# Mutations at the interface between a nanobody and a carboxymuconolactone decarboxylase family protein

The nanobody covered a largely helical surface of its target, a carboxymuconolactone decarboxylase family protein from Bacillota. Aromatic and aliphatic side chains lay there alongside a lysine and several acidic residues.

Target sequence: WDDTNVFSEKAKLAFKLAEAITHISKNGVPDKLYDEVRTLFSEEEYTDLVLIINQINMWNRLSISMGNQHLI

Starting nanobody: QVQLVESGGGLVQAGGSLRLSCAASGNLNYPDDMGWYRQTPGSQRELVATIRAIRNRFAGNTNYVDSVKGRFTISGDNAKNTVYLQMSSLKPEDTAVYYCNLERLDLRRRSLDDYWGQGTQVTVSS

The predicted pose of the binder on its target:
């Protein structure tokens, strides 16, 4: 799965970003992680990632707070 | 599930042009990489070109395999969730089945999912 190395790294970094944003009070988004994500995502795409992640987290928190079960 | 509908293949003489289309069902709300791979019998699928879609927009981030640079152009139509591959200066070695691919980064499920079209034959005669 040779040409998927870039795709796998893309996914790994995006998931690390999602973890950091979901638990933002721990360490925020470290500069190193931001820099790594930006090697595979432009500034505009990074903003889109952050928006998607926060939208997911908002829906999860709303669902849990309203008594619905939601898994991330 | 995402369904991919390909069109535009066929027979063309060397030096000619074809345009492939691939329409994706549903929303492109995920970070998606869309594009084409091609395959000849007995070989693995080879990446041809990709373009990124995110938040229902095709971004300018494109990639091409070296053998098609300058001859093929990938583009997207946001309104139709459709990706196009404009193939120009076609050579007999471009003969292959071309498969549309959508690689979806699902941030909720923490997965990287692949979706494939059924393939369209491109044949370039000398």
């Amino acid at each position: 799965w040779d040409d998927t190395n870039v795709f796998s790294e893309k996914a790994k970094l995006a998931f690390k970003l999602a973890e950091a944003i979901t638990h933002i009070s721990k360490n925020g988004v470290p500069d190193k992680l931001y820099d790594e994500v930006r090697t595979l995502f432009s500034e505009e795409e990074y903003t889109d990632l952050v928006l998607i992640i926060n939208q997911i987290n908002m829906w999860n928190r709303l669902s849990i707070s309203m008594g619905n079960q939601h898994l991330i | 599930q995402v369904q991919l509908v390909e069109s535009g293949g066929g027979l063309v003489q060397a030096g000619g042009s074809l345009r492939l289309s691939c329409a994706a069902s549903g929303n492109l709300n995920y970070p998606d990489d869309m594009g084409w791979y091609r395959q000849t019998p007995g070989s693995q699928r080879e990446l041809v070109a990709t373009i990124r879609a995110i938040r229902n927009r095709f971004a300018g981030n494109t990639n091409y395999v070296d053998s098609v640079k300058g001859r093929f152009t990938i583009s997207g139509d946001n309104a139709k969730n459709t990706v196009y591959l404009q193939m120009s200066s076609l050579k007999p070695e471009d003969t292959a089945v071309y498969y549309c691919n959508l690689e979806r980064l699902d941030l909720r499920r923490r997965s990287l999912d692949d979706y494939w079209g059924q393939g369209t034959q491109v044949t370039v005669s000398s």

Numbering is sequential along each chain, without an antibody scheme. All structures and effects were computed, and none was measured. Each round mutated the reference, meaning the best design so far.

## Round 1: R110V/S111P/L112V

The grip of the R110V/S111P/L112V variant was predicted to loosen greatly. In CDR3, Arg110 had touched target Phe15 and paired with Glu19, Ser111 had grazed Phe15, and Leu112 had covered Phe7 and Ala11. The variant could not be placed reliably, though shorter side chains and a proline may have disrupted the loop's fit. The starting design remained the reference.

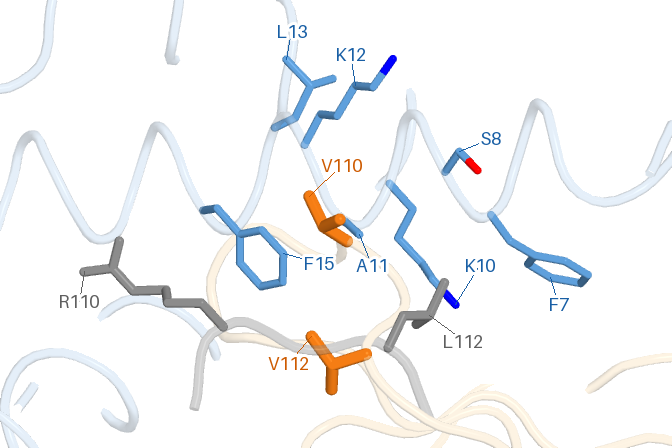
R110V and L112V overlaid on the reference pose near target Phe7, Ala11 and Phe15, with old side chains gray, new ones orange and target residues blue. Only one of the repeated predictions is pictured each time, with dashes for its possible hydrogen bonds; the text goes by what most predictions agree on, which may be fewer bonds.

## Round 2: R52L/E103M

In the R52L/E103M variant, the modelled hold was stronger. Arg52 in CDR2 had paired with target Glu45 but sat near the like-charged Lys10. Leu52 instead rested against Phe7, Phe41 and Glu45. In CDR3, Met103 kept the contact with target Phe7 without the former salt bridge to Lys10, which now hydrogen-bonded to binder Asn61. Relieved repulsion may have outweighed the lost ion pairs. Both mutations were carried forward.

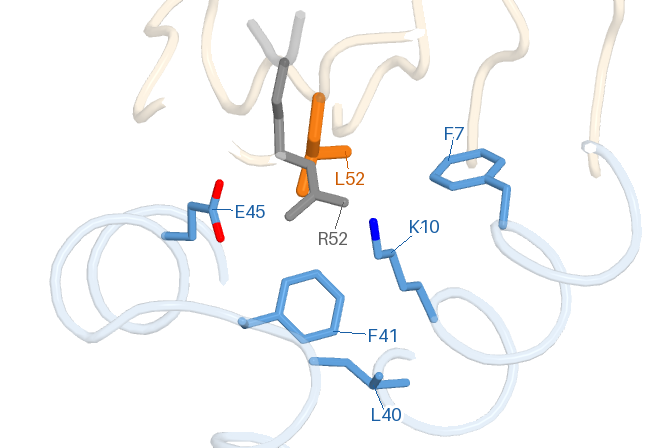
R52L beside target Phe7, Lys10, Phe41 and Glu45.

## Round 3: N29F/L52S/L105F

With N29F/L52S/L105F, the complex was expected to form far less readily. Phe29 in CDR1 replaced a hydrogen bond to target Gln55 with simple contact, while Ser52 traded aromatic neighbors for hydrogen bonds to Lys10 and Glu45. In CDR3, Leu105 had nestled among target Phe7, Ala11 and Phe15, whereas Phe105 lay against Lys10 and Phe41, perhaps too bulky for the original site. The reference stood.

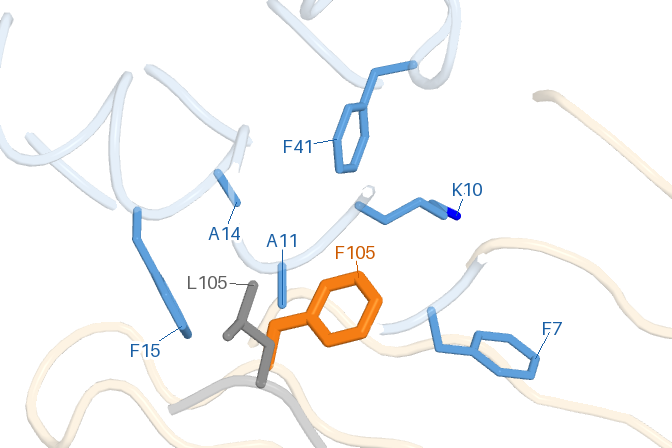
L105F among target Phe7, Lys10, Ala11, Phe15 and Phe41.

## Round 4: L52S/N56R/L105F

Relative to the reference, L52S/N56R/L105F was predicted to bind much worse and was dropped. Ser52 hydrogen-bonded to target Glu45, and binder position 56 in CDR2 made no lasting contact with either side chain. Phe105 again left target Ala11 and Phe15 for Lys10 and Phe41. This displacement was a plausible cost, but L52S had accompanied it both times.

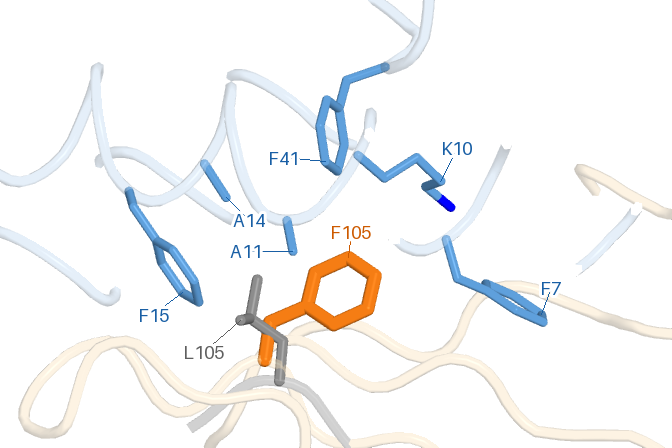
L105F with target Phe7, Lys10, Ala11, Phe15 and Phe41.

## Round 5: N29F/M103N

The computed grip of the N29F/M103N variant tightened. Where Asn29 had hydrogen-bonded to target Gln55, Phe29 spread across Ile52, Gln55 and Ile56, plausibly shielding the isoleucines from water. Asn103 touched target Phe7 as methionine had, and binder Leu107 regained an earlier contact with Ile52. The pair, whose contributions were not separated, entered the reference.

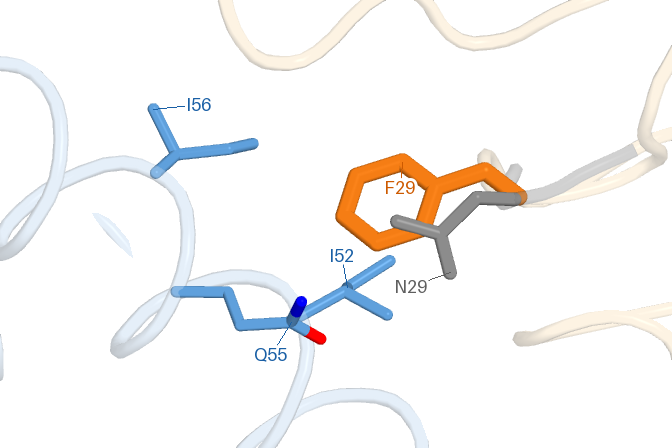
N29F against target Ile52, Gln55 and Ile56.

## Round 6: L52P/A59S

In the L52P/A59S variant, the predicted hold was far weaker. Pro52 lost leucine's contact with target Phe41, and Ser59 only brushed Glu45, against which alanine had rested. Nearby, binder Ile54 shifted from target Phe41 and Glu45 to Ile52, suggesting that proline had reshaped CDR2. Neither mutation was kept.

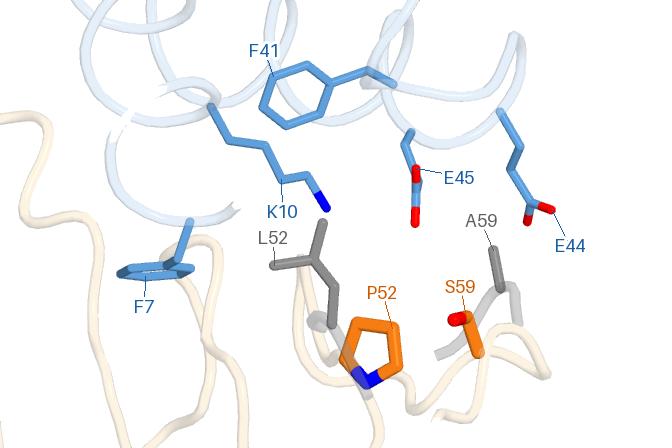
L52P and A59S near target Phe41, Glu44 and Glu45.

## Round 7: R57D/N103Y/L105Q

After R57D/N103Y/L105Q, the complex was predicted to form much less readily, and the reference was retained. Arg57 in CDR2 had paired with target Asp48, Asn103 had touched Phe7, and Leu105 had contacted Ala11 and Phe15. No dependable binding geometry emerged. An acid facing an acid, or an amide on a nonpolar patch, could have contributed.

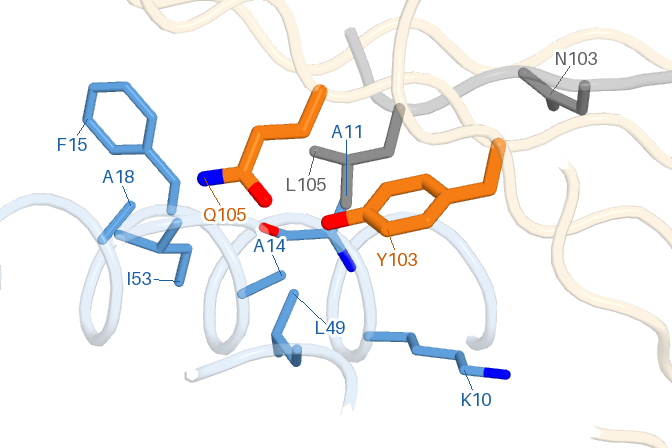
L105Q and N103Y near target Lys10, Ala11, Ala14 and Phe15.

## Round 8: Y30E/L107N/L112I

Compared with the reference, Y30E/L107N/L112I was expected to bind far worse and was discarded. Tyr30 in CDR1 had leaned on target Ile56, Leu107 in CDR3 on Ala14, Phe15 and Ile52, and Leu112 on Phe7 and Ala11. The variant's placement was uncertain, but glutamate and asparagine were probably poor partners for such hydrophobic surfaces.

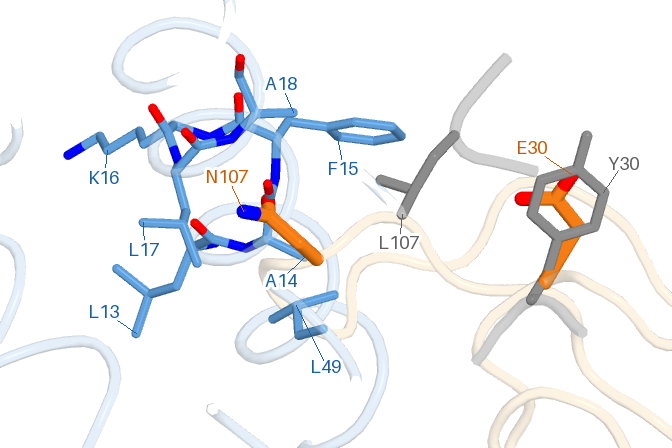
L107N and Y30E overlaid on the reference pose, with target Ala14, Phe15 and Leu49.

## Round 9: Y30T/P31V/L52S

The grip of the Y30T/P31V/L52S variant was predicted to tighten, and it became the reference. Thr30 gave up target Ile56 and only skimmed Ile52. Val31 met target Phe41, whereas proline had touched Ile52. Ser52 left Phe41 and hydrogen-bonded to target Lys10, which also regained its original salt bridge with binder Asp33. Valine may have taken over covering Phe41, freeing position 52 for a polar role. Ser52 was thus acceptable in this setting, strengthening the suspicion against Phe105 in rounds 3 and 4.

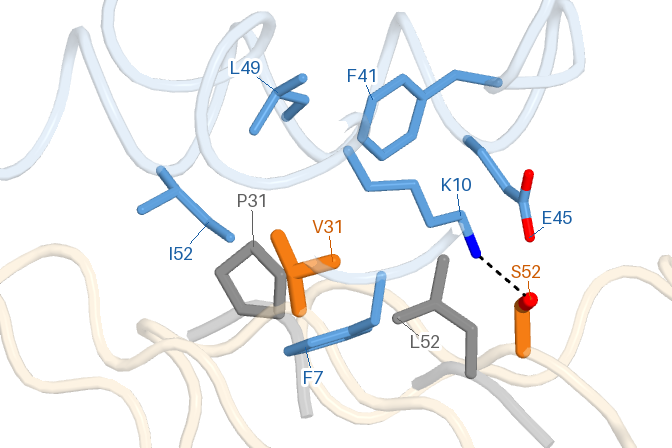
P31V and L52S near target Lys10, Phe41, Glu45 and Ile52.

## Round 10: D33E/L107D/L112T

In the D33E/L107D/L112T variant, the computed hold was much weaker. Asp33 in CDR1 had paired with target Lys10, Leu107 had bridged Phe15 and Ile52, and Leu112 had touched Phe7. The new contacts could not be established, although burying a carboxylate at binder position 107 was likely costly. The reference was unchanged.

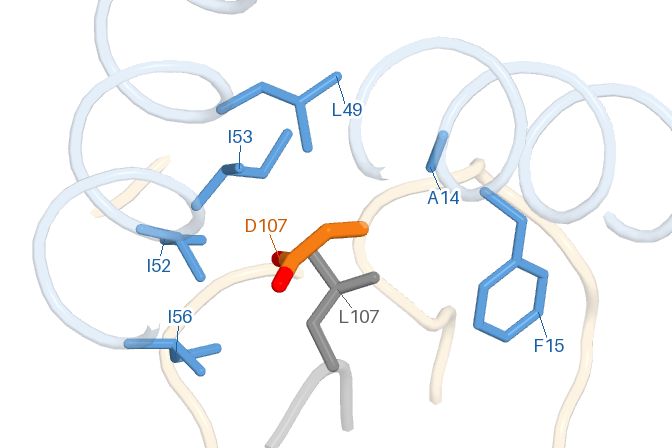
L107D overlaid on the reference pose among target Phe15, Leu49, Ile52 and Ile56.

## Round 11: T30L/D33I

With T30L/D33I, the complex was expected to form far less readily, so neither mutation was adopted. Thr30 had made only glancing contact with target Ile52. Asp33, despite lying near the like-charged target Asp3, had touched Phe7 and paired with Lys10. No trustworthy arrangement was found, but isoleucine could not have supplied that complementary charge.

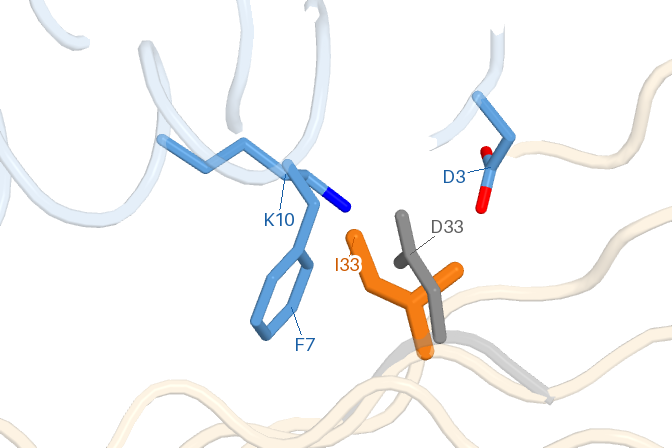
D33I overlaid on the reference pose beside target Asp3, Phe7 and Lys10.

## Round 12: F29T/D33W/N103W

Against the reference, F29T/D33W/N103W was predicted to bind much worse and was set aside. Thr29 lost the contacts with target Ile52, Gln55 and Ile56. Trp33 touched target Phe7, Lys10 and Phe41 without a salt bridge, Trp103 reached Thr4 as well as Phe7, and binder Ser52 lost its hydrogen bond to Lys10. The added aromatic surface apparently did not repay these losses.

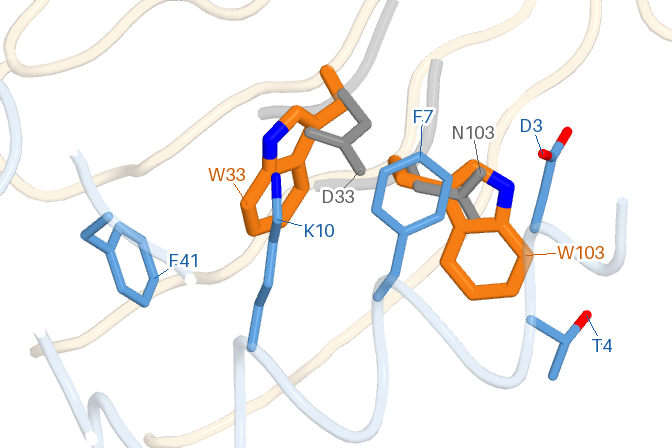
D33W and N103W near target Thr4, Phe7, Lys10 and Phe41.

## Round 13: D32R/S52P

The modelled grip of the D32R/S52P variant loosened sharply, leaving the reference in place. Asp32 in CDR1 had only grazed target Phe7, and Ser52 had hydrogen-bonded to Lys10. The variant's position was unresolved. Proline lacked serine's hydroxyl and may have distorted CDR2, as suspected in round 6, while arginine may have repelled target Lys10.

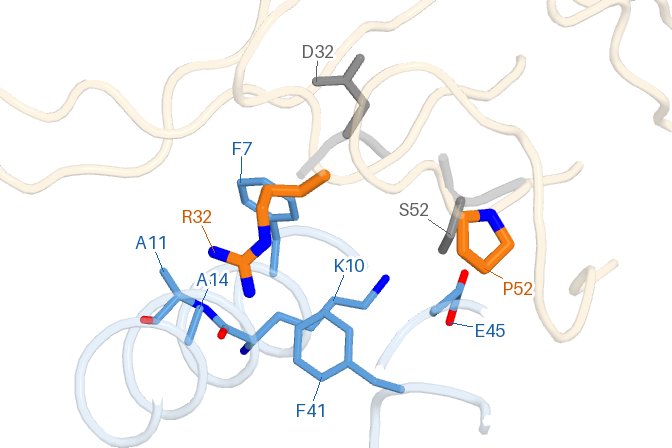
D32R and S52P overlaid on the reference pose near target Phe7, Lys10, Phe41 and Glu45.

## Round 14: F29D/D33L/A53I

In the F29D/D33L/A53I variant, the predicted hold was far weaker. Ala53 in CDR2 had made no persistent contact, but the other mutations removed the ring over target Ile52 and Ile56 and the charge opposite Lys10. Either loss could have mattered, although the modelled complex was too uncertain to tell. The variant was dropped.

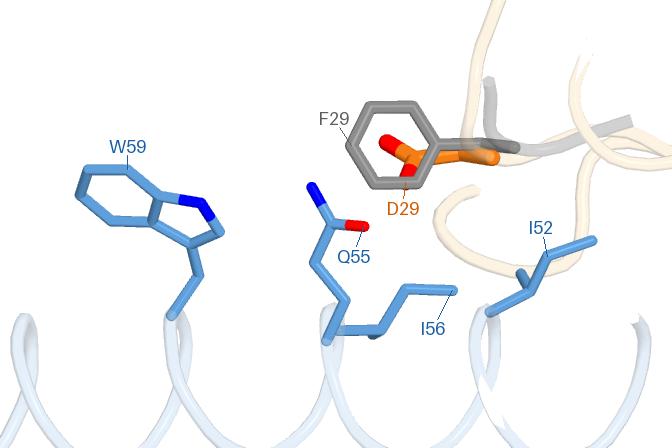
F29D near target Ile52, Gln55, Ile56 and Trp59.

## Round 15: R55Y/A59L

After R55Y/A59L, the complex was predicted to form much less readily. In CDR2, Tyr55 kept arginine's contact with target Ile52 and hydrogen-bonded to Gln55, but left Asp48. Leu59 touched target Glu45 as well as Glu44, while binder Arg57 lost some contact with Glu44. Trading positive charge for nonpolar bulk may have suited this acidic stretch poorly, though the contacts did not explain so large a decline. The reference stood.

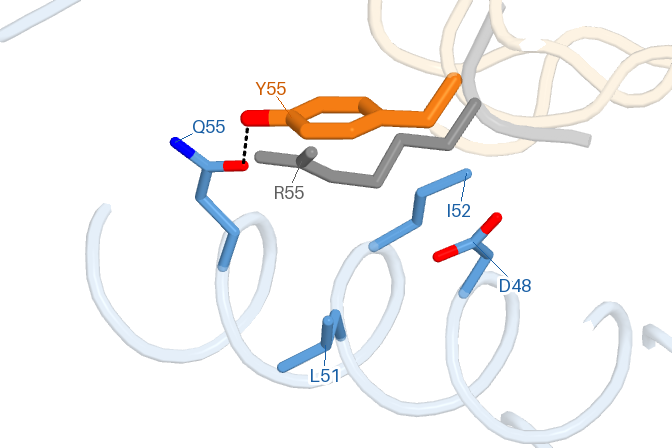
R55Y beside target Asp48, Ile52 and Gln55.

## Round 16: F29E/L112F

Relative to the reference, F29E/L112F was expected to bind far worse and was not kept. Glu29 made only faint contact with target Ile52, Gln55 and Ile56, while Phe112 extended beyond Phe7 to Ser8 and Ala11. Replacing a ring with a charge beside the isoleucines was a likely cost, but crowding by Phe112 could not be excluded.

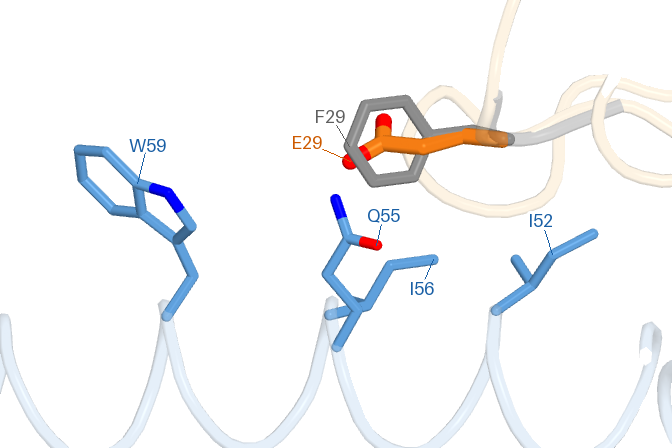
F29E beside target Ile52, Gln55, Ile56 and Trp59.

## Round 17: F29S/R55A

The grip of the F29S/R55A variant was predicted to loosen. Ser29 merely brushed target Ile52 and Ile56, and Ala55 retained Ile52 but lost Asp48. Binder Ile54 gained contact with target Ile52, perhaps partly compensating for the smaller side chains. The reference was retained.

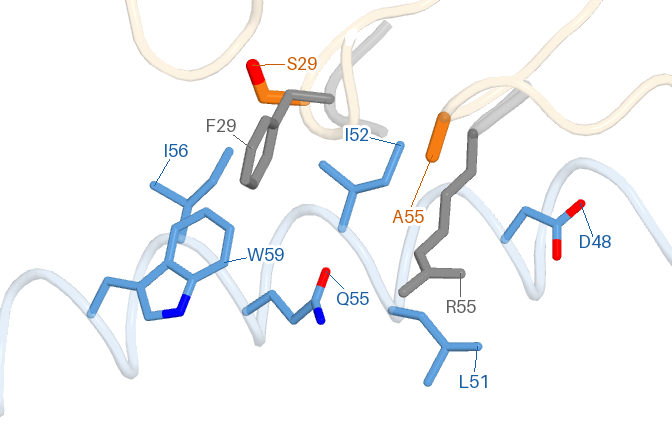
R55A and F29S near target Asp48, Ile52, Gln55 and Ile56.

## The final design

The best design overall came from round 9 and differed from the start by N29F/Y30T/P31V/R52S/E103N. It was predicted to bind far better than the starting nanobody, with moderate confidence in the modelled interface.

Final nanobody: QVQLVESGGGLVQAGGSLRLSCAASGNLFTVDDMGWYRQTPGSQRELVATISAIRNRFAGNTNYVDSVKGRFTISGDNAKNTVYLQMSSLKPEDTAVYYCNLNRLDLRRRSLDDYWGQGTQVTVSS

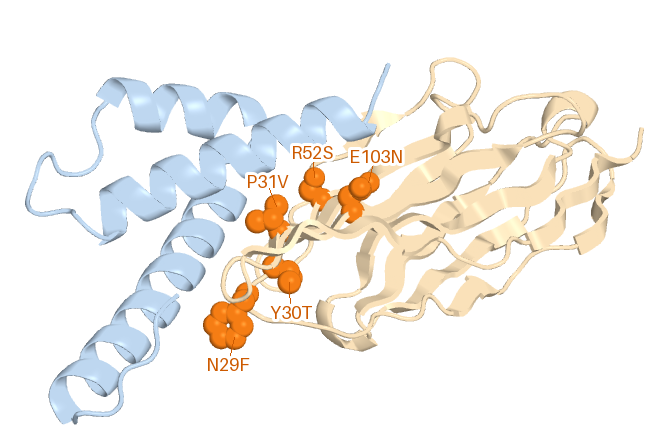
The final complex, with the target pale blue, the binder pale orange and side chains that differ from the start shown as orange spheres.

## What the predictions favored

Because mutations were always combined, the preferences at individual positions remained inferences. The predictions favored nonpolar cover for the target's hydrophobic surface: binder Phe29 over Ile52 and Ile56, Val31 against Phe41, and leucines at 105, 107 and 112 along Phe7, Ala11, Phe15 and Ile52. The target's charges were best met by polar partners, with binder Asp33 and Ser52 at Lys10, and Arg57 at Glu44 and Asp48, supported by Arg55. At binder position 103, neutral asparagine sufficed beside target Phe7.

The predictions disfavored variants with small or acidic replacements for binder Phe29, proline at 52, polar residues at 105 or 107, an aromatic ring at 105, or substitutions at Asp33, Arg55, Arg57 or Leu112. Added bulk, even when it reached more of the target, did not appear to compensate for losing a well-matched side chain.